User: The target is a Streptomyces TetR family transcriptional regulator C-terminal domain-containing protein, and the starting design is a 74-residue minibinder.

Target: MHTVMEKMDEEWKRIFTSLIEEGMARDEFHCADARAATWRITLFLDGLAVQMIARRGVPKKKKKEAAAWMREHAAAELGIDVESLGSRR

Starting design: SPSPIQKKLISALVLRFIFPALKEAAKEGIDIKEAKKEAKEILKDIFGVDDEYFDKLEDEIKEIEKIVKELAKQ

Co-folded model of the target and the binder:
């Protein structure tokens, strides 16, 4: 089970890295090191999962603040404006 | 609107977040349905996606729930 989880995580990281590299090749992203960006983005997402979802009693305001920070972090890693990440609500 | 590359990247990140979120919530005894609801709300704020977006990923999300439930039986 532990080995299966490690292989799944490595595959996801390869997919993330490949997509970032594709975006760089199309001049959509500006990232110095796609592999490093992938690792930092996934570490941040894992932290959000533990801190914001796998804990009881986290205020909605704190979840919104953490989401905004994650959005800013992901945009910075991809070298794009924060307003360019995804769609507006 | 996001490019095809960005759409694929966002979908991968969405699923990558949902999996550990549900897995860790199950370990803490938090209801998986509630954890999924909360995870979707955070992802809406991160990526600007809506409820219709998650409908398109429903099969993938259901597979994650199945895997998490199997892991919880260990």
């Amino acid at each position: 089970m532990h080995t299966v989880m490690e292989k799944m995580d490595e595959e996801w990281k390869r997919i993330f890295t490949s997509l970032i590299e594709e975006g760089m090749a199309r001049d959509e992203f500006h990232c110095a090191d796609a592999r490093a960006a992938t690792w930092r983005i996934t570490l941040f997402l894992d932290g959000l999962a533990v801190q914001m979802i796998a804990r009881r009693g986290v205020p909605k305001k704190k979840k919104k603040e953490a989401a905004a920070w994650m959005r800013e972090h992901a945009a910075a890693e991809l070298g794009i404006d924060v307003e360019s990440l995804g769609s507006r609500r | 609107s996001p490019s095809p590359i960005q759409k694929k990247l966002i979908s991968a990140l969405v699923l990558r977040f949902i999996f550990p979120a549900l897995k860790e919530a199950a370990k803490e005894g938090i209801d998986i349905k509630e954890a999924k609801k909360e995870a979707k709300e955070i992802l809406k704020d991160i990526f600007g996606v809506d409820d219709e977006y998650f409908d398109k990923l429903e099969d993938e999300i259901k597979e994650i729930e199945k895997i998490v439930k199997e892991l919880a039986k260990q």

How does the binder sit?

Reply: Mostly on its first helix. Binder Leu9 and Leu13 lie against target Phe16, Phe17 meets a hydrophobic patch around target Leu45, and Arg16 forms salt bridges with target Asp9 and Asp46. The second helix adds packing and salt bridges to target Lys63 and Lys64. All structures and binding effects here are computed, not measured. Each mutant is compared with the template, the best design so far.

User: Binder Leu9 touches target Phe16, Leu19, Phe29 and Leu78, Ala39 grazes target Ile53, and Leu71 meets target Met1. What about leucine 9 to phenylalanine, alanine 39 to glycine and leucine 71 to glutamine?

Reply: Predicted affinity is far lower. Phe9 trades target Phe29 for Ile20, Gly39 loses contact, and Gln71 meets target Met5. The ring may crowd its site, or glycine may loosen the second helix.

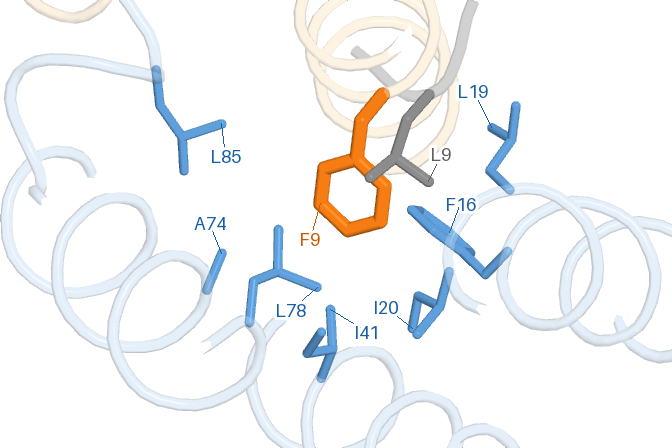
Leucine 9 to phenylalanine near target Phe16, Leu19 and Ile20, with the old side chain gray, the new orange and target residues blue. Throughout, dashed lines are the polar contacts of just the one model drawn; the text follows the consensus of the predictions, so the two can differ.

User: Binder Phe17 rests on target Leu45, Leu48, Ala49 and Ile53. And phenylalanine 17 to leucine?

Reply: That is predicted to boost binding, and the mutant becomes the template. Leu17 keeps the same partners, while binder Glu24 gains target Val50 and Ala54. The smaller side chain probably lets the helix settle better.

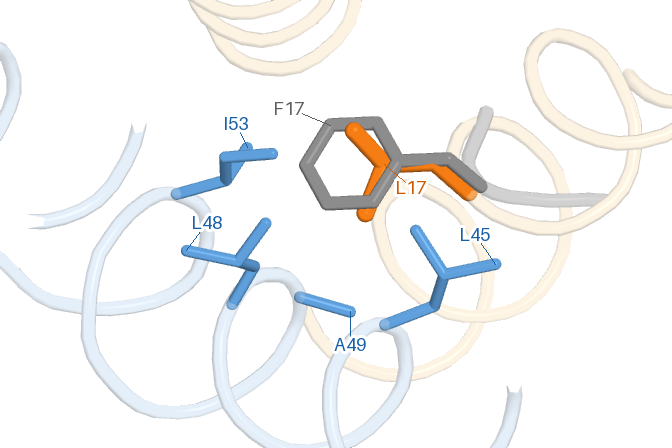
Phenylalanine 17 to leucine beside target Leu45, Leu48, Ala49 and Ile53.

User: Binder Val14 has no lasting target contact. What does valine 14 to phenylalanine do?

Reply: It ranks lower. Phe14 makes no lasting contact either, and binder Ala39 slips off target Ile53. The bulk may disturb the binder's own packing.

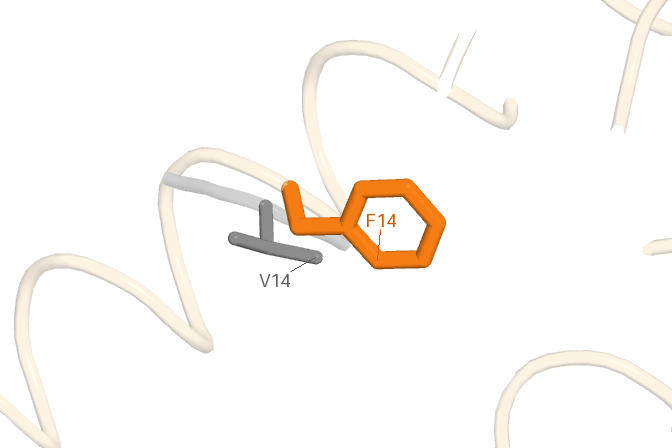
Valine 14 to phenylalanine, with no target residue close enough to show.

User: How about alanine 12 to glutamine, where the alanine touches target Phe16?

Reply: Predicted affinity is essentially unchanged, so alanine stays. Gln12 hydrogen-bonds to target Trp12 and also reaches Ile15, perhaps gaining only enough to offset immobilizing a flexible, polar side chain.

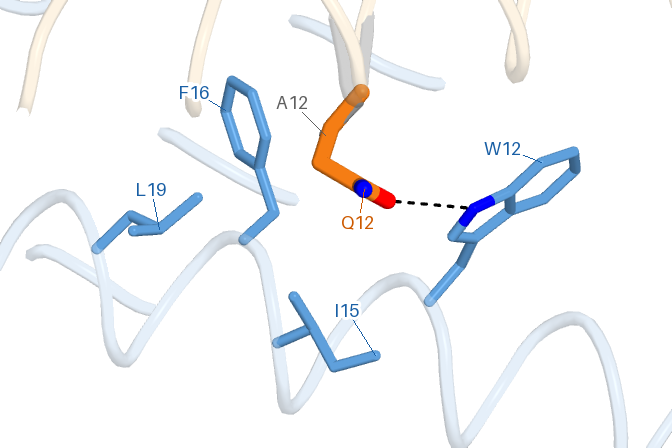
Alanine 12 to glutamine near target Trp12, Ile15 and Phe16.

User: Binder Ser3 hydrogen-bonds to target Glu28, Leu17 occupies the Leu45 patch, and Ala39 touches target Ile53. What of serine 3 to threonine, leucine 17 to phenylalanine and alanine 39 to serine?

Reply: Together they are predicted to diminish binding. Thr3 keeps the bond, Phe17 keeps leucine's partners, and Ser39 only brushes Ile53. The returning ring is the likely cause, given the earlier swap there.

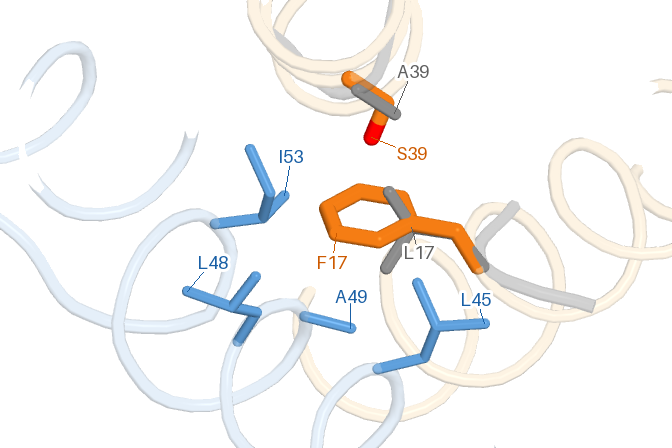
Leucine 17 to phenylalanine and alanine 39 to serine, with target Leu45, Ala49 and Ile53.

User: And serine 3 to threonine alone, at that Glu28 bond?

Reply: It ranks level with the template, which keeps serine. Thr3 holds the bond and adds some packing, so either hydroxyl seems to serve.

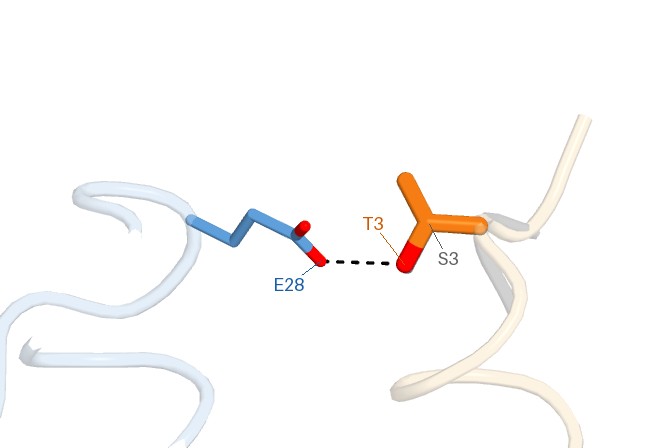
Serine 3 to threonine beside target Glu28.

User: Binder Pro20 touches target Ala49, Ala39 target Ile53, and Ile67 target Met8. What about proline 20 to valine, alanine 39 to serine and isoleucine 67 to threonine?

Reply: Predicted affinity is higher, and all three enter the template. Val20 touches target Asp46 as well as Ala49, Ser39 skims Ile53, and Thr67 leaves the target. Binder Leu17 also loses target Leu48 and Ala49. Replacing proline restores a backbone amide that may steady the helix, though no swap can be credited alone.

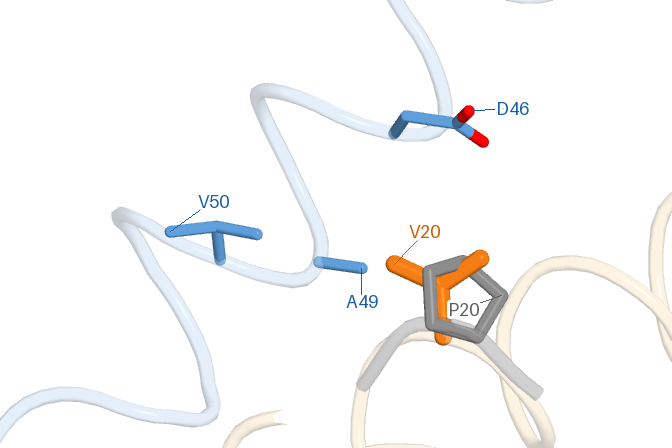
Proline 20 to valine near target Asp46, Ala49 and Val50.

User: Binder Ile5 lies against target Glu22, Gly23, Arg26 and Phe29. How does isoleucine 5 to leucine fare?

Reply: Predicted binding hardly moves, and isoleucine stays. Leu5 exchanges target Gly23 and Arg26 for Leu19, suggesting that this spot accepts either shape.

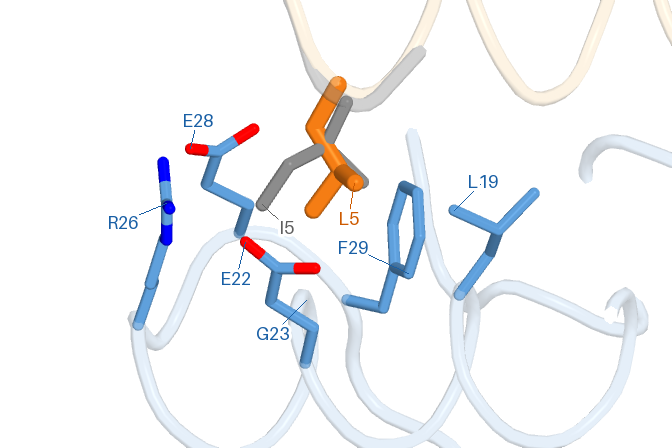
Isoleucine 5 to leucine among target Leu19, Glu22, Arg26 and Phe29.

User: Binder Ile30 sits in a loop against target Ala54, Arg55 and Arg56. And isoleucine 30 to aspartate?

Reply: It ranks about the same and is not kept. Asp30 forms no salt bridge and scarcely reaches the target, and binder Gly29 loses its backbone bond to Arg56. This loop contact apparently contributes little.

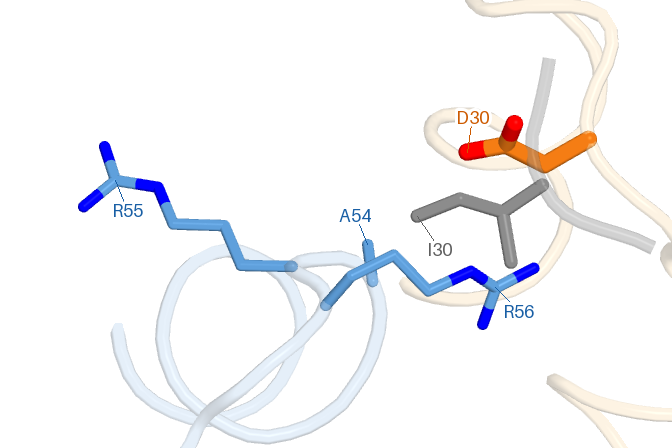
Isoleucine 30 to aspartate beside target Ala54, Arg55 and Arg56.

User: Binder Pro2 grazes target Ser84, Leu17 touches target Leu45 and Ile53, and Phe47 covers target Leu85. What about proline 2 to valine, leucine 17 to methionine and phenylalanine 47 to glutamate?

Reply: The mutant ranks lower. Val2 remains peripheral, Met17 trades target Ile53 for Leu48 and Met70, and Glu47 leaves Leu85 for a backbone bond with target Ser87. Lost hydrophobic cover on Ile53 or Leu85 could be responsible.

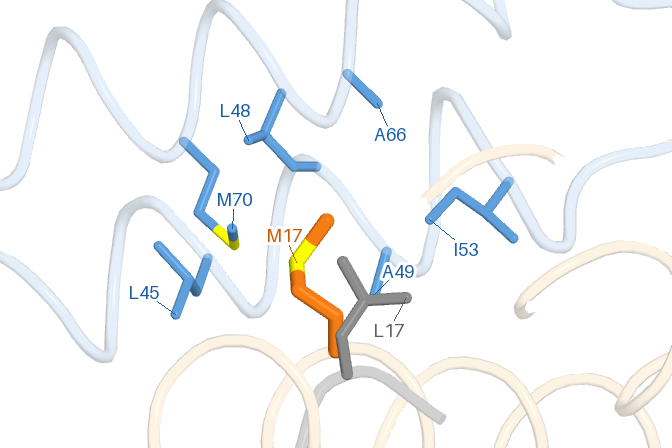
Leucine 17 to methionine among target Leu45, Leu48, Ile53 and Met70.

User: Binder Ile46 meets target Ala67, Met70 and Arg71, with a backbone bond to the last. What does isoleucine 46 to leucine do?

Reply: It is predicted to diminish binding. Leu46 keeps all those contacts, so they don't explain the result. Binder Ala21 does lose target Ala49, hinting that the different branching shifts the fit.

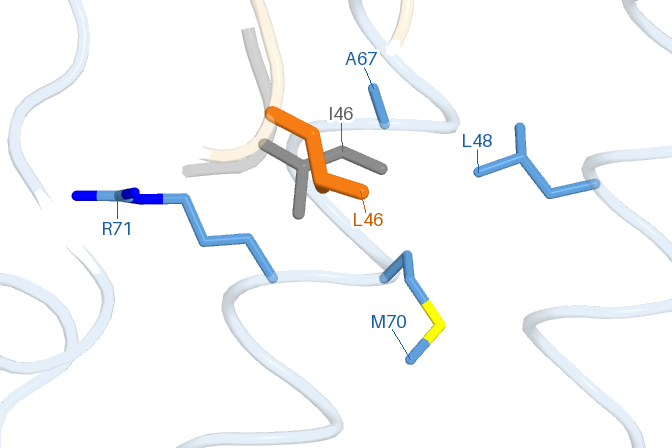
Isoleucine 46 to leucine against target Ala67, Met70 and Arg71.

User: Binder Leu17 touches target Leu45 and Ile53, Val20 touches target Asp46 and Ala49, and Glu38 pairs with target Lys63. What of leucine 17 to lysine, valine 20 to asparagine and glutamate 38 to methionine?

Reply: This ranks far lower. Lys17 bonds to the Leu45 backbone but gives up its packing, Asn20 barely reaches Asp46, and Met38 trades the salt bridge for target Ala54. A charge in the hydrophobic patch is probably costly, though the other losses may contribute.

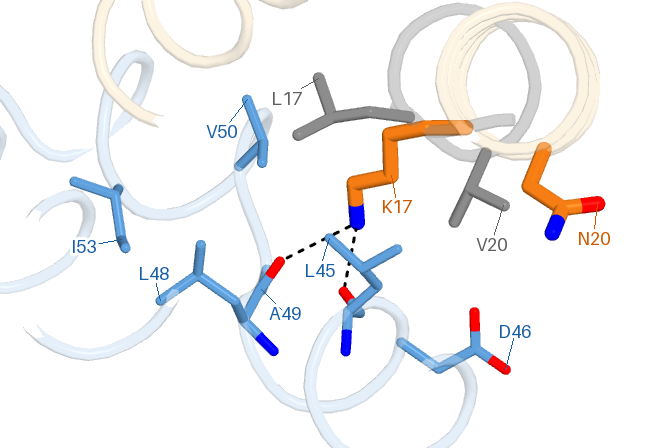
Leucine 17 to lysine and valine 20 to asparagine near target Leu45, Asp46 and Ala49.

User: And isoleucine 10 to threonine, where the isoleucine touches target Leu85?

Reply: Predicted affinity holds steady, as does the template. Thr10 only grazes target Gly86, so the Leu85 contact looks dispensable here.

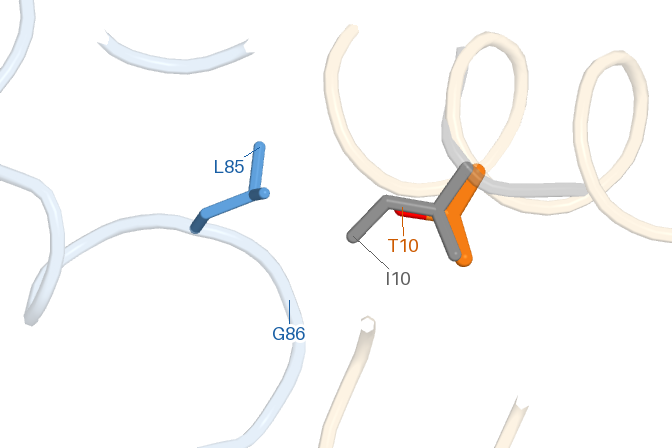
Isoleucine 10 to threonine near target Leu85 and Gly86.

User: Binder Leu9 touches target Phe16, Phe29 and Leu78, and Phe47 target Leu85. Arg16 bridges target Asp9 and Asp46 while lying on Trp12, Thr42 and Leu45. What about leucine 9 to alanine, arginine 16 to methionine and phenylalanine 47 to arginine?

Reply: Predicted affinity is lower. Ala9 barely reaches its neighbors, Met16 retains packing without salt bridges, and Arg47 leaves Leu85 for the target Ser87 backbone. Any of these losses could matter.

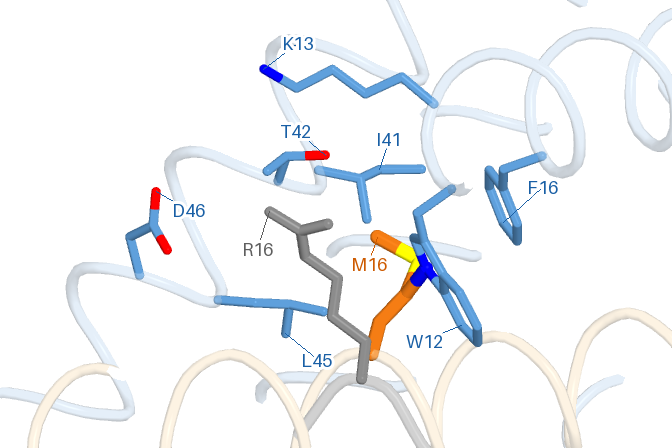
Arginine 16 to methionine near target Trp12, Phe16, Leu45 and Asp46.

User: Take arginine 16 to isoleucine, isoleucine 30 to leucine and glutamate 38 to glycine. The originals hold, respectively, the target's two aspartates, its Ala54 to Arg56 loop, and its Lys63.

Reply: These are predicted to diminish binding sharply. Ile16 still touches target Trp12 and Leu45, Leu30 keeps only Ala54, and Gly38 brushes target Ile53. Since position 30 tolerates aspartate, the lost salt bridges or glycine's flexibility are likelier causes.

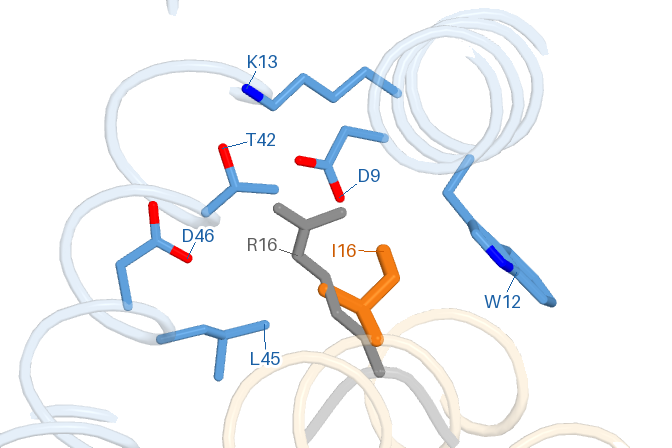
Arginine 16 to isoleucine among target Asp9, Trp12, Leu45 and Asp46.

User: With binder Leu9 in the hydrophobic site by target Phe16, Arg16 on the aspartates and Glu38 on target Lys63, what about leucine 9 to lysine, arginine 16 to phenylalanine and glutamate 38 to aspartate?

Reply: The mutant ranks far below the template. Asp38 keeps its salt bridge, but binder Phe16 packs without pairing either aspartate. Lys9 leaves target Phe16 and Leu78 and bonds to the Leu19 backbone. Misplaced charge at 9 and missing charge at 16 plausibly both hurt.

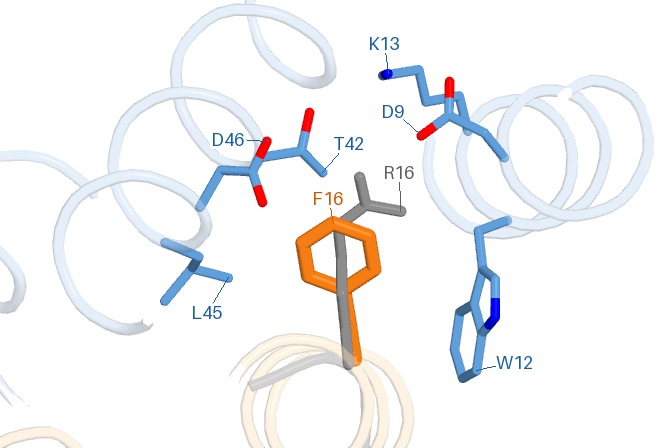
Arginine 16 to phenylalanine among target Asp9, Trp12, Thr42 and Asp46.

User: Which design is best overall?

Reply: The template carrying Leu17, Val20, Ser39 and Thr67, whose predicted affinity is far higher than the starting design's.

Final design: SPSPIQKKLISALVLRLIFVALKEAAKEGIDIKEAKKESKEILKDIFGVDDEYFDKLEDEIKEIEKTVKELAKQ

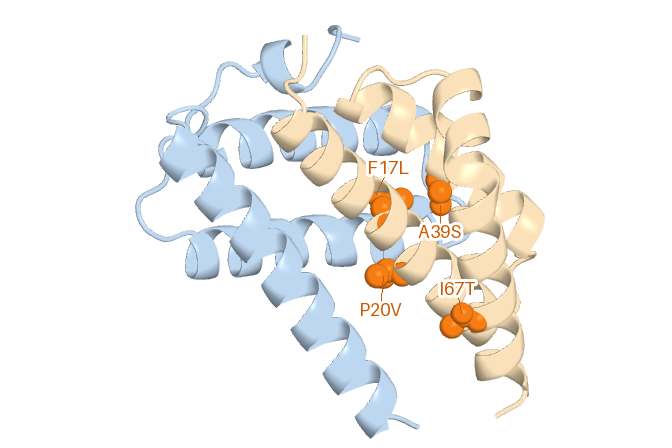
The final complex, with the target pale blue, the binder pale orange and changed side chains as orange spheres.

User: What does this target want from a binder?

Reply: The predictions favor a first helix with medium-sized hydrophobic side chains around a positive charge: Leu9 and Leu13 against target Phe16, Leu17 against target Leu45 and Ile53, and Arg16 between target Asp9 and Asp46. Val20 and the second helix's Glu38, Ile46 and Phe47 support it, while positions 3, 5, 10, 12 and 30 tolerate the swaps tried.

Single swaps argue against phenylalanine at 14 or 17 and leucine at 46. Combined swaps suggest, less firmly, avoiding lysine at 9 or 17, charge at 47, and the loss of salt bridges at 16 or 38.